Tuning a nanobody against a Streptomyces anti-sigma factor antagonist

The target is an anti-sigma factor antagonist from Streptomyces, possibly a single domain of the full protein. Proteins of this family bind anti-sigma factors and so help to free the sigma factors they hold.

Target sequence: MTPIHDADRPARRLRAEQRTAAGIRVVSLHGEIDHNAKDLLRKALGPYDARPAHIVADLGGVTFLDSSGISVFIAAHQQIADAGGWLRIAAPQEAVREVLRLVTVDSVIACYPTLEQALSG

The binder is a nanobody of 122 residues, numbered here sequentially along the chain, not by an antibody scheme.

Starting nanobody: EVQLQASGGGLVQAGGSLRLSCAASGSGFVVIYMAWYRQSPGKERELVAKSMGRRKIYADSVKGRFTISNDAAKNTVDLQMNSLKPEDTAVYYCNAPVLPEDSSYVPREDVWGQGTQVTVSS

Backbone model:
Amino acid sequence: MTPIHDADRPARRLRAEQRTAAGIRVVSLHGEIDHNAKDLLRKALGPYDARPAHIVADLGGVTFLDSSGISVFIAAHQQIADAGGWLRIAAPQEAVREVLRLVTVDSVIACYPTLEQALSG
Amino acid sequence: EVQLQASGGGLVQAGGSLRLSCAASGSGFVVIYMAWYRQSPGKERELVAKSMGRRKIYADSVKGRFTISNDAAKNTVDLQMNSLKPEDTAVYYCNAPVLPEDSSYVPREDVWGQGTQVTVSS
């Protein structure tokens, strides 16, 4: 088994962990959210038809977000809302927060500076 | 390429109702939200209503009379206009900021539909 180096290191690849806190599913995301992360992100935020889903996407470990990832978040938001739930974004790092603000996604999907704030709503 | 098609305008008497519809079509883009604007002769274009997820935002002049609603399955936004007044006479435009679906980074783009004339006679 050969050690992983540099450009393909798992530290940049998106990881998702989830837990439940007071009926809210917290999806903790780590790494980069780009084109290659779409399927993992979609699965981590789903299933959308389990009603009603209350989901916080914790972006505290996310270092990169582009239009590919934003498209998944918007689609998830719409599907979760259609099923009577909600999706919130928590703790985006400064660069990611600026991307969300620049494209006005923070006006469509509720964004909170901290995980604690996203959980209390 | 995203295109917005607005429809439903027409001539109506004061106190009447109209329903405008805007349909988004095309591929390769995600629509962030949808909105209605209007422009009367000699005035600047103004926001009428904006539908951002569950949030609805209305201009003060139309609150209580107009209702914006979405149909996510049809990718449409409708504007139900009740208790129409002559002051509501304008060309109504739908607008959507969009984002390319599958790109490493692209600034958002605003797409505008062609206007539909609403005329309210007294």

The surface it covers is built mostly from target helices. One carries Ser67, Ser68, Ile70, Ser71 and Ile74, and a neighboring one carries Val99, Leu102 and Val103, followed by Thr104, Ser107 and Val108. His35 and Lys38 add polar character at one side, while Ala81, Gly85 and Trp86 lie at another. The middle is therefore greasy, with serine hydroxyls and exposed backbone around it.

In the starting model, CDR3 of the binder did most of the work. Leu99 sat against Ser67, Ile70 and Val103, Asp102 formed a salt bridge with Lys38, and the backbone of Ser103 hydrogen-bonded to Ser67. CDR1 and CDR2 added contacts through Val30, Ile32, Tyr33, Met52 and Arg54. Structures and outcomes alike were computed, read from a structure prediction model's own assessment of the interface, and nothing was measured. Each candidate was compared with the working design, meaning the best one so far.

1. Flagging I32M/R54K — probably much looser than the working design, which stayed as it was. In the binder's CDR1, Ile32 had rested on target Val103. In CDR2, Arg54 had lain against Ala81 and Trp86, with its side chain hydrogen-bonded to the backbone of Gly85. Neither replacement was placed with confidence. Lysine keeps arginine's charge but not its broad, flat end group, which may have mattered beside Trp86, though the two swaps cannot be separated.

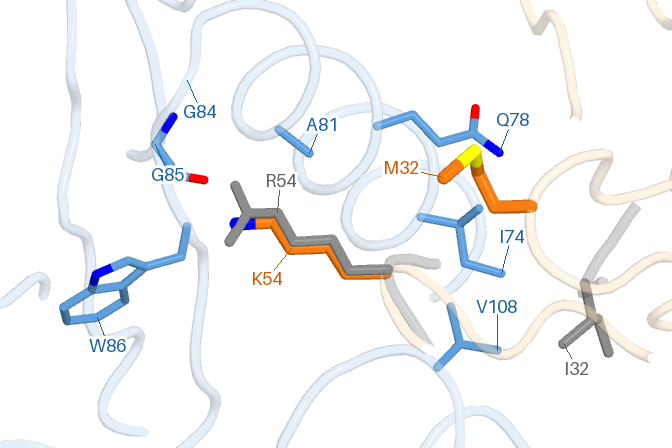
Close-up of I32M/R54K laid onto the earlier design's pose, with the old side chains in gray, the new ones in orange and target residues, including Ile74, Ala81, Gly85 and Trp86, in blue. Only one of the repeated predictions is pictured each time, with dashes for its possible hydrogen bonds; the discussion ignores those that don't recur across predictions.

2. Bottom line on Y33K: poorer predicted binding, so the swap was dropped. Tyr33, in CDR1 of the binder, had set its ring against target Val108. The model could not settle on a position for the lysine. A likely reason is that a charged side chain gains little from a greasy valine and pays a price for giving up water.

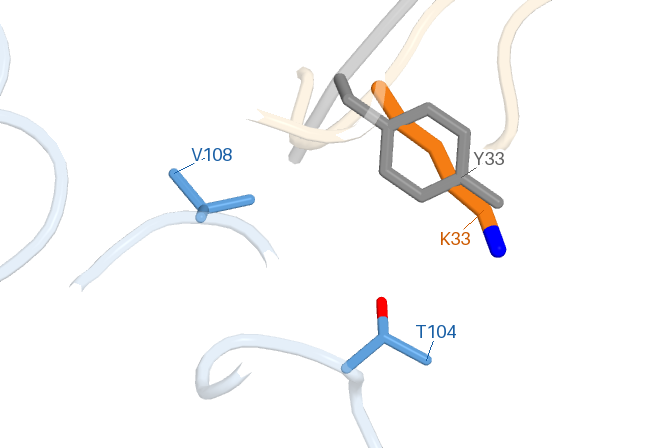
Close-up of Y33K beside target residues Thr104 and Val108.

3. The Y33A/R54I variant was scored against the same working design, and its binding was predicted to be worse. It was not kept. Alanine removed the ring that had covered Val108, and isoleucine removed the arginine that had reached Ala81, Trp86 and the Gly85 backbone. Neither new residue had a reliable placement. Lost contact area at 33 and lost hydrogen bonding at 54 could both have contributed, and this pair does not say which weighed more.

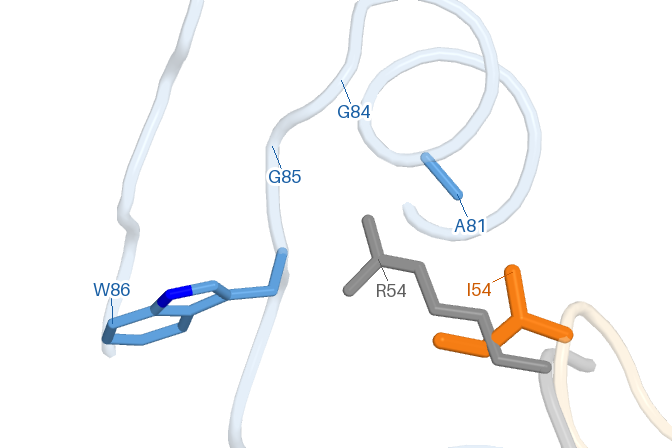
Close-up of the R54I part of this candidate, laid onto the earlier design's pose, near target residues Ala81, Gly84, Gly85 and Trp86.

4. Flagging Y105V — probably looser than the working design, which was retained. Tyr105 lies in the binder's CDR3 and had made only marginal contact with target Asp66. The valine was not confidently positioned. So slight a starting contact does not explain the drop, and the cause is best left open.

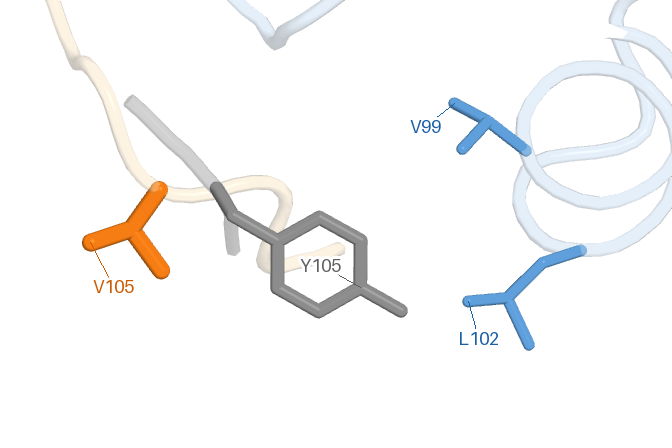
Close-up of Y105V near target residues Val99 and Leu102.

5. Bottom line on Y33E: poorer binding, as modelled, and no change to the working design. This swap returned to the CDR1 tyrosine resting on target Val108, now with a negative charge in place of the ring. The glutamate had no dependable placement. As with lysine at this position, the probable problem is a charged group facing a nonpolar patch, whichever sign the charge has.

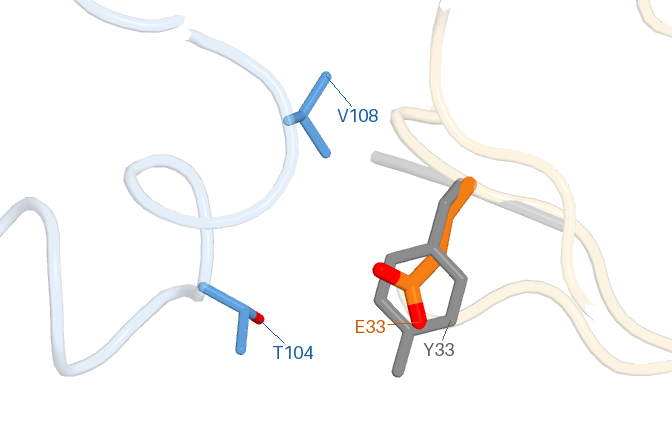
Close-up of Y33E laid onto the earlier design's pose, with target residues Thr104 and Val108.

6. The S103H variant was scored against the working design, and its binding was predicted to be worse, so serine stayed. Ser103, in CDR3, had met target Ser67 through its backbone, including a backbone-to-backbone hydrogen bond. The histidine could not be placed confidently. Its larger side chain may not have fitted where the two chains run so close together.

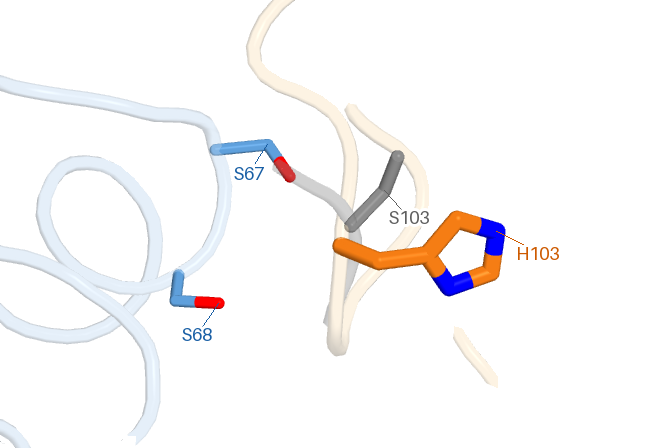
Close-up of S103H laid onto the earlier design's pose, with target residues Ser67 and Ser68.

7. Flagging M52L/D110E — probably tighter than the working design, and carried forward. In CDR2, Met52 had touched target Ser107, while Leu52 reached both Ser107 and Val108. Asp110, late in CDR3, had no steady target contact, and neither did Glu110. The binder's Arg54 also gained a side-chain hydrogen bond to the backbone of Ala81. Leucine's compact, greasy side chain suits Val108, which may be part of the gain, but the pair was never split.

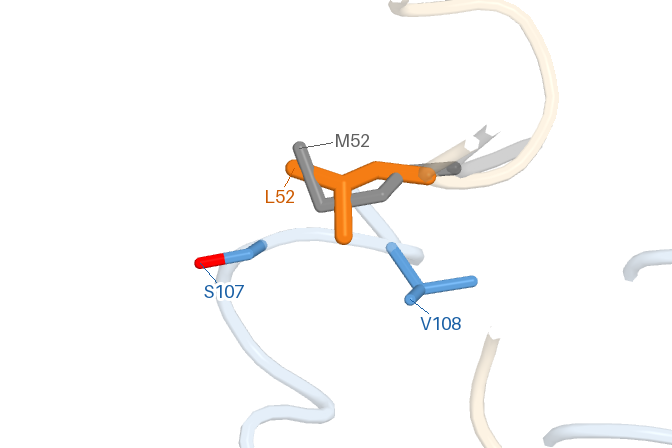
Close-up of M52L beside target residues Ser107 and Val108.

8. Bottom line on P107Y: much improved predicted binding, and this became the working design. Pro107, in CDR3, had no steady contact with the target, whereas Tyr107 lightly brushed Ser67 and Val103. Elsewhere Arg54 now lay against Ala81 and Arg108 against Thr104, while Tyr33 lost Thr104 and Leu52 lost Ser107. An added aromatic ring near Val103 plausibly helped, yet these modest contacts do not fully account for so large a gain.

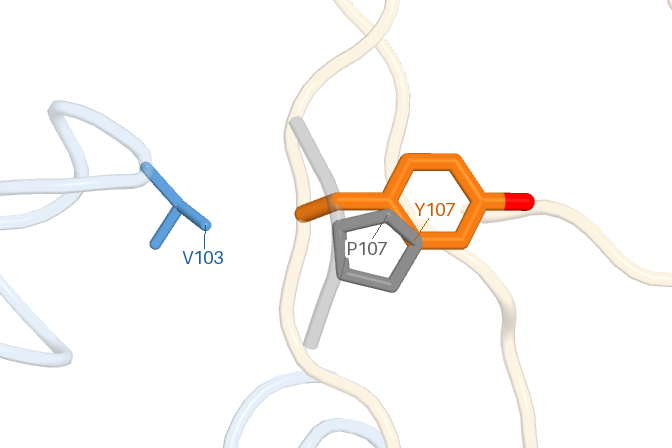
Close-up of P107Y near target residue Val103.

9. The S103Y variant was scored against the new working design, and its binding was predicted to be far worse. It was set aside. By now the backbone of Ser103 was hydrogen-bonded to both Ser67 and Ser68 of the target. The tyrosine had no trustworthy position. Size is again the likely trouble, since a bulky ring is hard to fit beside such close backbone pairing.

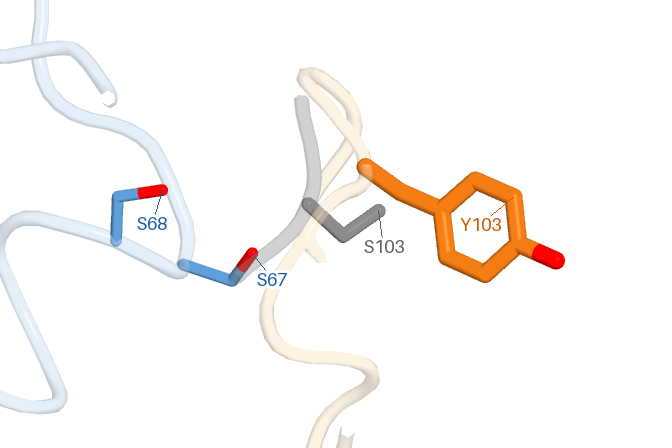
Close-up of S103Y with target residues Ser67 and Ser68.

10. Flagging D102G — probably far looser than the working design, which kept its aspartate. Asp102, in CDR3, had formed a salt bridge with target Lys38, hydrogen-bonded to His35 and Ser68, and rested against His35. Gly102 kept only a faint contact with Ser67. The neighbors suffered too: Glu101 lost its backbone bond to Ser71, and Ser103 lost its backbone pairing with Ser67 and Ser68, though it kept another kind of hydrogen bond to Ser67. Glycine has no side chain to answer the lysine's charge, which probably explains much of the loss.

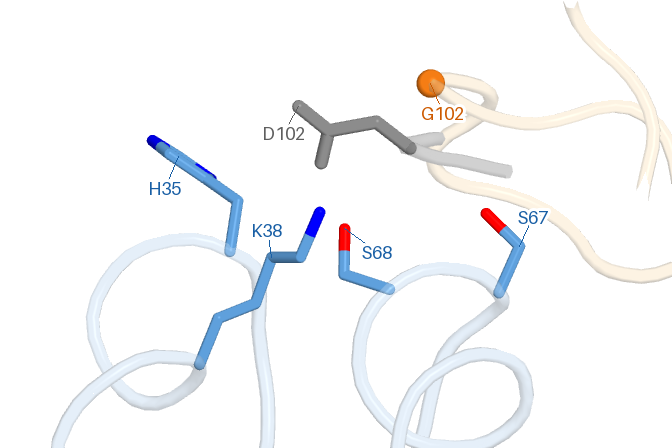
Close-up of D102G with target residues His35, Lys38, Ser67 and Ser68.

11. Bottom line on S104P/R108S: improved predicted binding, and both swaps were carried forward. Both sit in CDR3. Residue 104 grazed target Asp66 before and after. Arg108 had lain against Val103 and Thr104 and hydrogen-bonded to Thr104, while Ser108 kept only Val103. In exchange, Tyr33 regained Thr104, and Leu99 gained contact with Ser71 and Val103. Val30 lost Ile74, and Arg54 lost Ala81. A smaller residue at 108 may have let its neighbors settle closer, but proline's share is unknown.

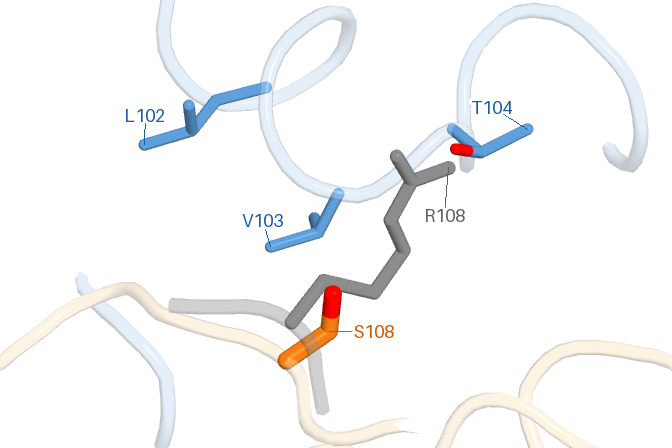
Close-up of R108S near target residues Leu102, Val103 and Thr104.

12. The I32L variant was scored against this updated working design, and its binding was predicted to be worse. Isoleucine stayed. In CDR1, Ile32 had rested on target Val103, but Leu32 turned to Ile74 instead. Val30 also gained Ile74, the backbone of Val31 bonded to Gln78, and that of Pro100 to Ser67. Against that, Tyr33 lost Thr104, and Leu99 lost Ser71 and Val103. The two side chains are equally greasy and equal in size, so their difference in shape is the likely cause.

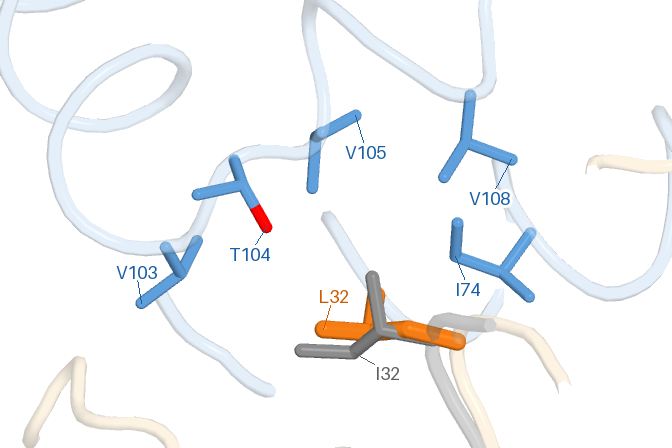
Close-up of I32L with target residues Ile74, Val103, Thr104, Val105 and Val108.

13. Flagging V106F — probably far looser than the working design, and not adopted. Val106, in CDR3, had been surrounded by target Asp66, Ile70, Val99 and Val103. The phenylalanine was not placed reliably. Both residues are nonpolar, so the likelier problem is size, with a pocket that holds valine having no room for a large ring.

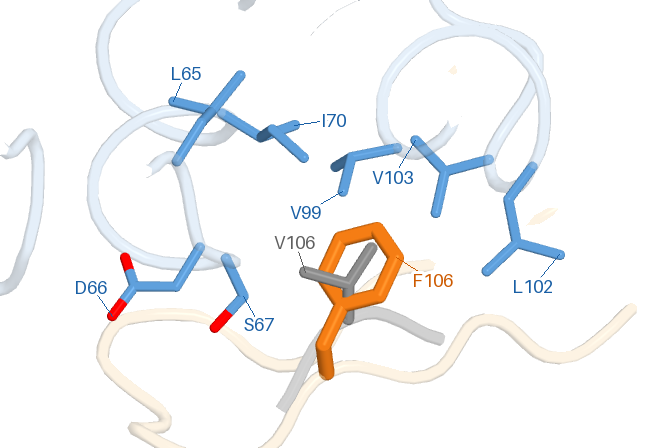
Close-up of V106F among target residues Asp66, Ile70, Val99 and Val103.

14. Bottom line on I32Y/Y107F: much poorer predicted binding, with no change to the working design. Ile32 had contacted target Val103, and Tyr107 had lightly touched Ser67 and Val103. Neither new aromatic residue had a confident position. Tyrosine is larger and more polar than isoleucine, which may have hurt at 32, while phenylalanine differs from tyrosine only by a missing hydroxyl. The pair does not show which swap did the damage.

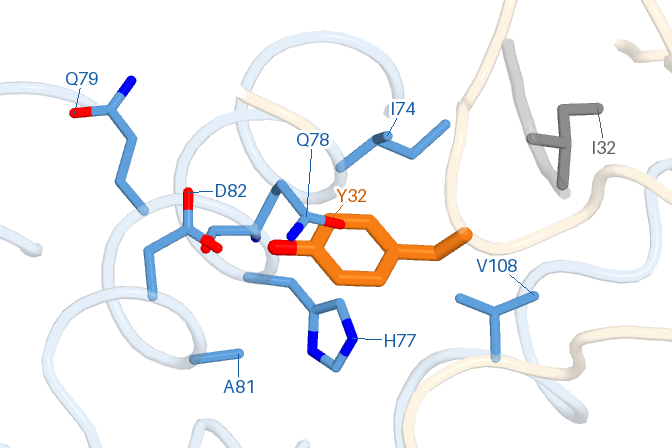
Close-up of I32Y laid onto the earlier design's pose, near target residues Ile74, His77, Gln78 and Val108.

15. The Y33F/Y105L variant was scored against the working design, and its binding was predicted to be equivalent, so the working design was left alone. Phe33 held the same target residues as Tyr33, Thr104 and Val108. Leu105 kept the backbone hydrogen bond to Ser67 that Tyr105 had made. The unchanged contacts match the outcome, and they suggest that the ring at 33 matters more than its hydroxyl.

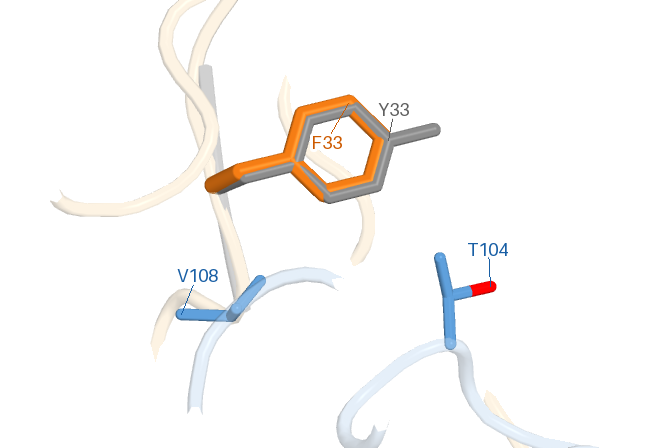
Close-up of Y33F beside target residues Thr104 and Val108.

16. Flagging R55Q/S103N — probably far looser than the working design, which was kept. Residue 55, in CDR2, had no steady target contact before or after. Asn103 still made backbone hydrogen bonds to Ser67 but lost Ser68. Nearby, Leu99 lost Ser71, Pro100 lost Ser67, and the backbone of Glu101 lost Lys38, while Val30 gained Ile74. Asparagine's extra bulk at 103 may have disturbed this stretch, although R55Q cannot be excluded.

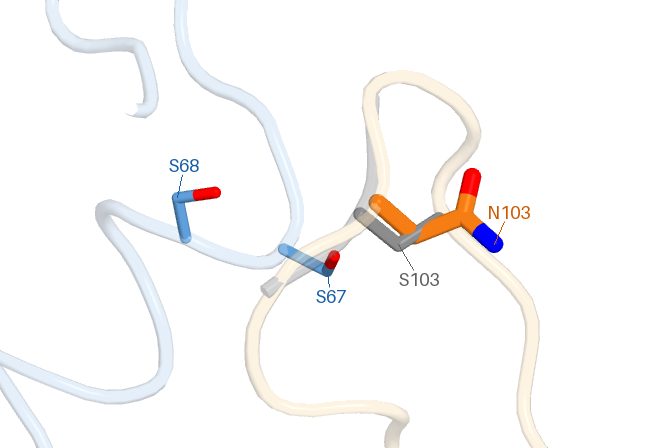
Close-up of S103N with target residues Ser67 and Ser68.

17. Bottom line on E101L/S108G: much poorer predicted binding, and neither swap was taken up. In CDR3, the backbone of Glu101 had hydrogen-bonded to target Lys38 and Ser71, and Ser108 had rested on Val103. Neither replacement was modelled with a confident position. Because Glu101 made those bonds through its backbone, the contacts do not explain why its side chain should matter, and the two effects remain tangled.

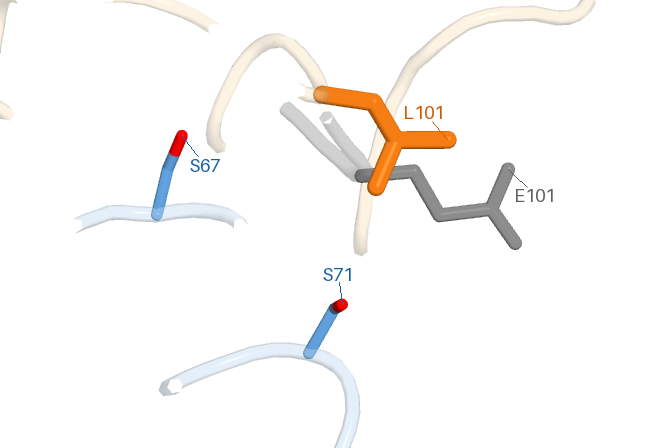
Close-up of E101L with target residues Ser67 and Ser71.

18. The L52V/S103T variant was scored against the working design, and its binding was predicted to be far worse. It was rejected. Val52 still touched Ser107 and Val108, as Leu52 had. Thr103 kept its backbone pairing with Ser67 but lost the bonds to Ser68. Tyr33 lost both Thr104 and Val108, and Leu99 lost Ser71, while Val30 gained Ile74. Threonine's added bulk could be responsible, but the smaller valine may also have contributed.

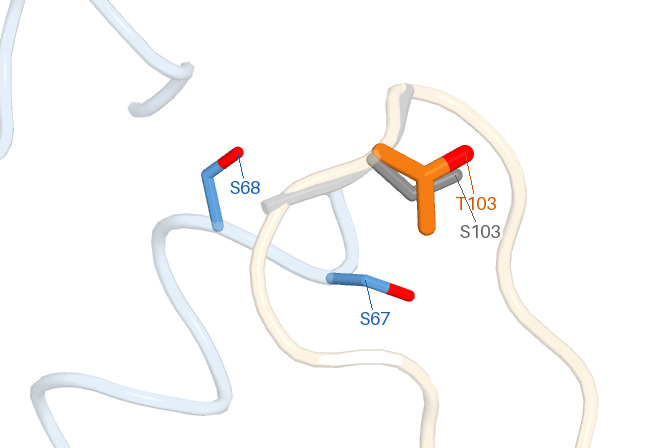
Close-up of S103T with target residues Ser67 and Ser68.

The best design overall was therefore the one reached with S104P/R108S. It carried M52L, S104P, P107Y, R108S and D110E, and was predicted to bind far better than the starting nanobody.

Final nanobody: EVQLQASGGGLVQAGGSLRLSCAASGSGFVVIYMAWYRQSPGKERELVAKSLGRRKIYADSVKGRFTISNDAAKNTVDLQMNSLKPEDTAVYYCNAPVLPEDSPYVYSEEVWGQGTQVTVSS

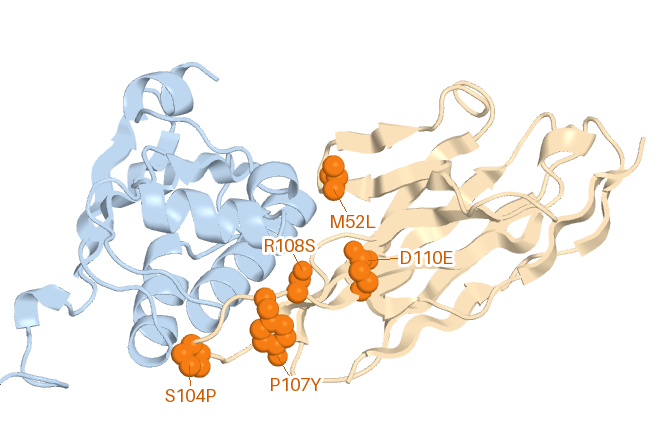
The whole final complex, with the target in pale blue, the binder in pale orange and the side chains that differ from the start as orange spheres.

What this target wants from a binder, as far as the predictions go, is a snug CDR3 with one well-placed negative charge. Asp102 is the clearest case: it answers Lys38 and also reaches His35 and Ser68, and glycine there was costly. Position 103 favors serine, whose backbone pairs with Ser67 and Ser68. Histidine and tyrosine failed there alone, and asparagine and threonine failed in pairs, so anything larger looks risky. Position 106 calls for a small, greasy residue such as valine, not a large ring. Leu99 fills the greasy ground between Ser67 and Val103, though it was never varied.

Around that core, position 33 favors an aromatic ring over Thr104 and Val108, and either charge there should be avoided. Position 32 favors isoleucine: leucine alone was worse, and methionine and tyrosine fared badly in company. Leucine at 52 and serine at 108 look favorable but were tested only alongside other swaps. Tyrosine at 107 stands on firmer ground, having brought a large predicted gain by itself, even if its contacts only partly show why. Arginine at 54 is less certain, since its replacements were always paired and its contacts are absent from the final interface. The predictions favor keeping the close backbone pairing and the charge at 102 intact, and adding greasy or aromatic surface only where there is room.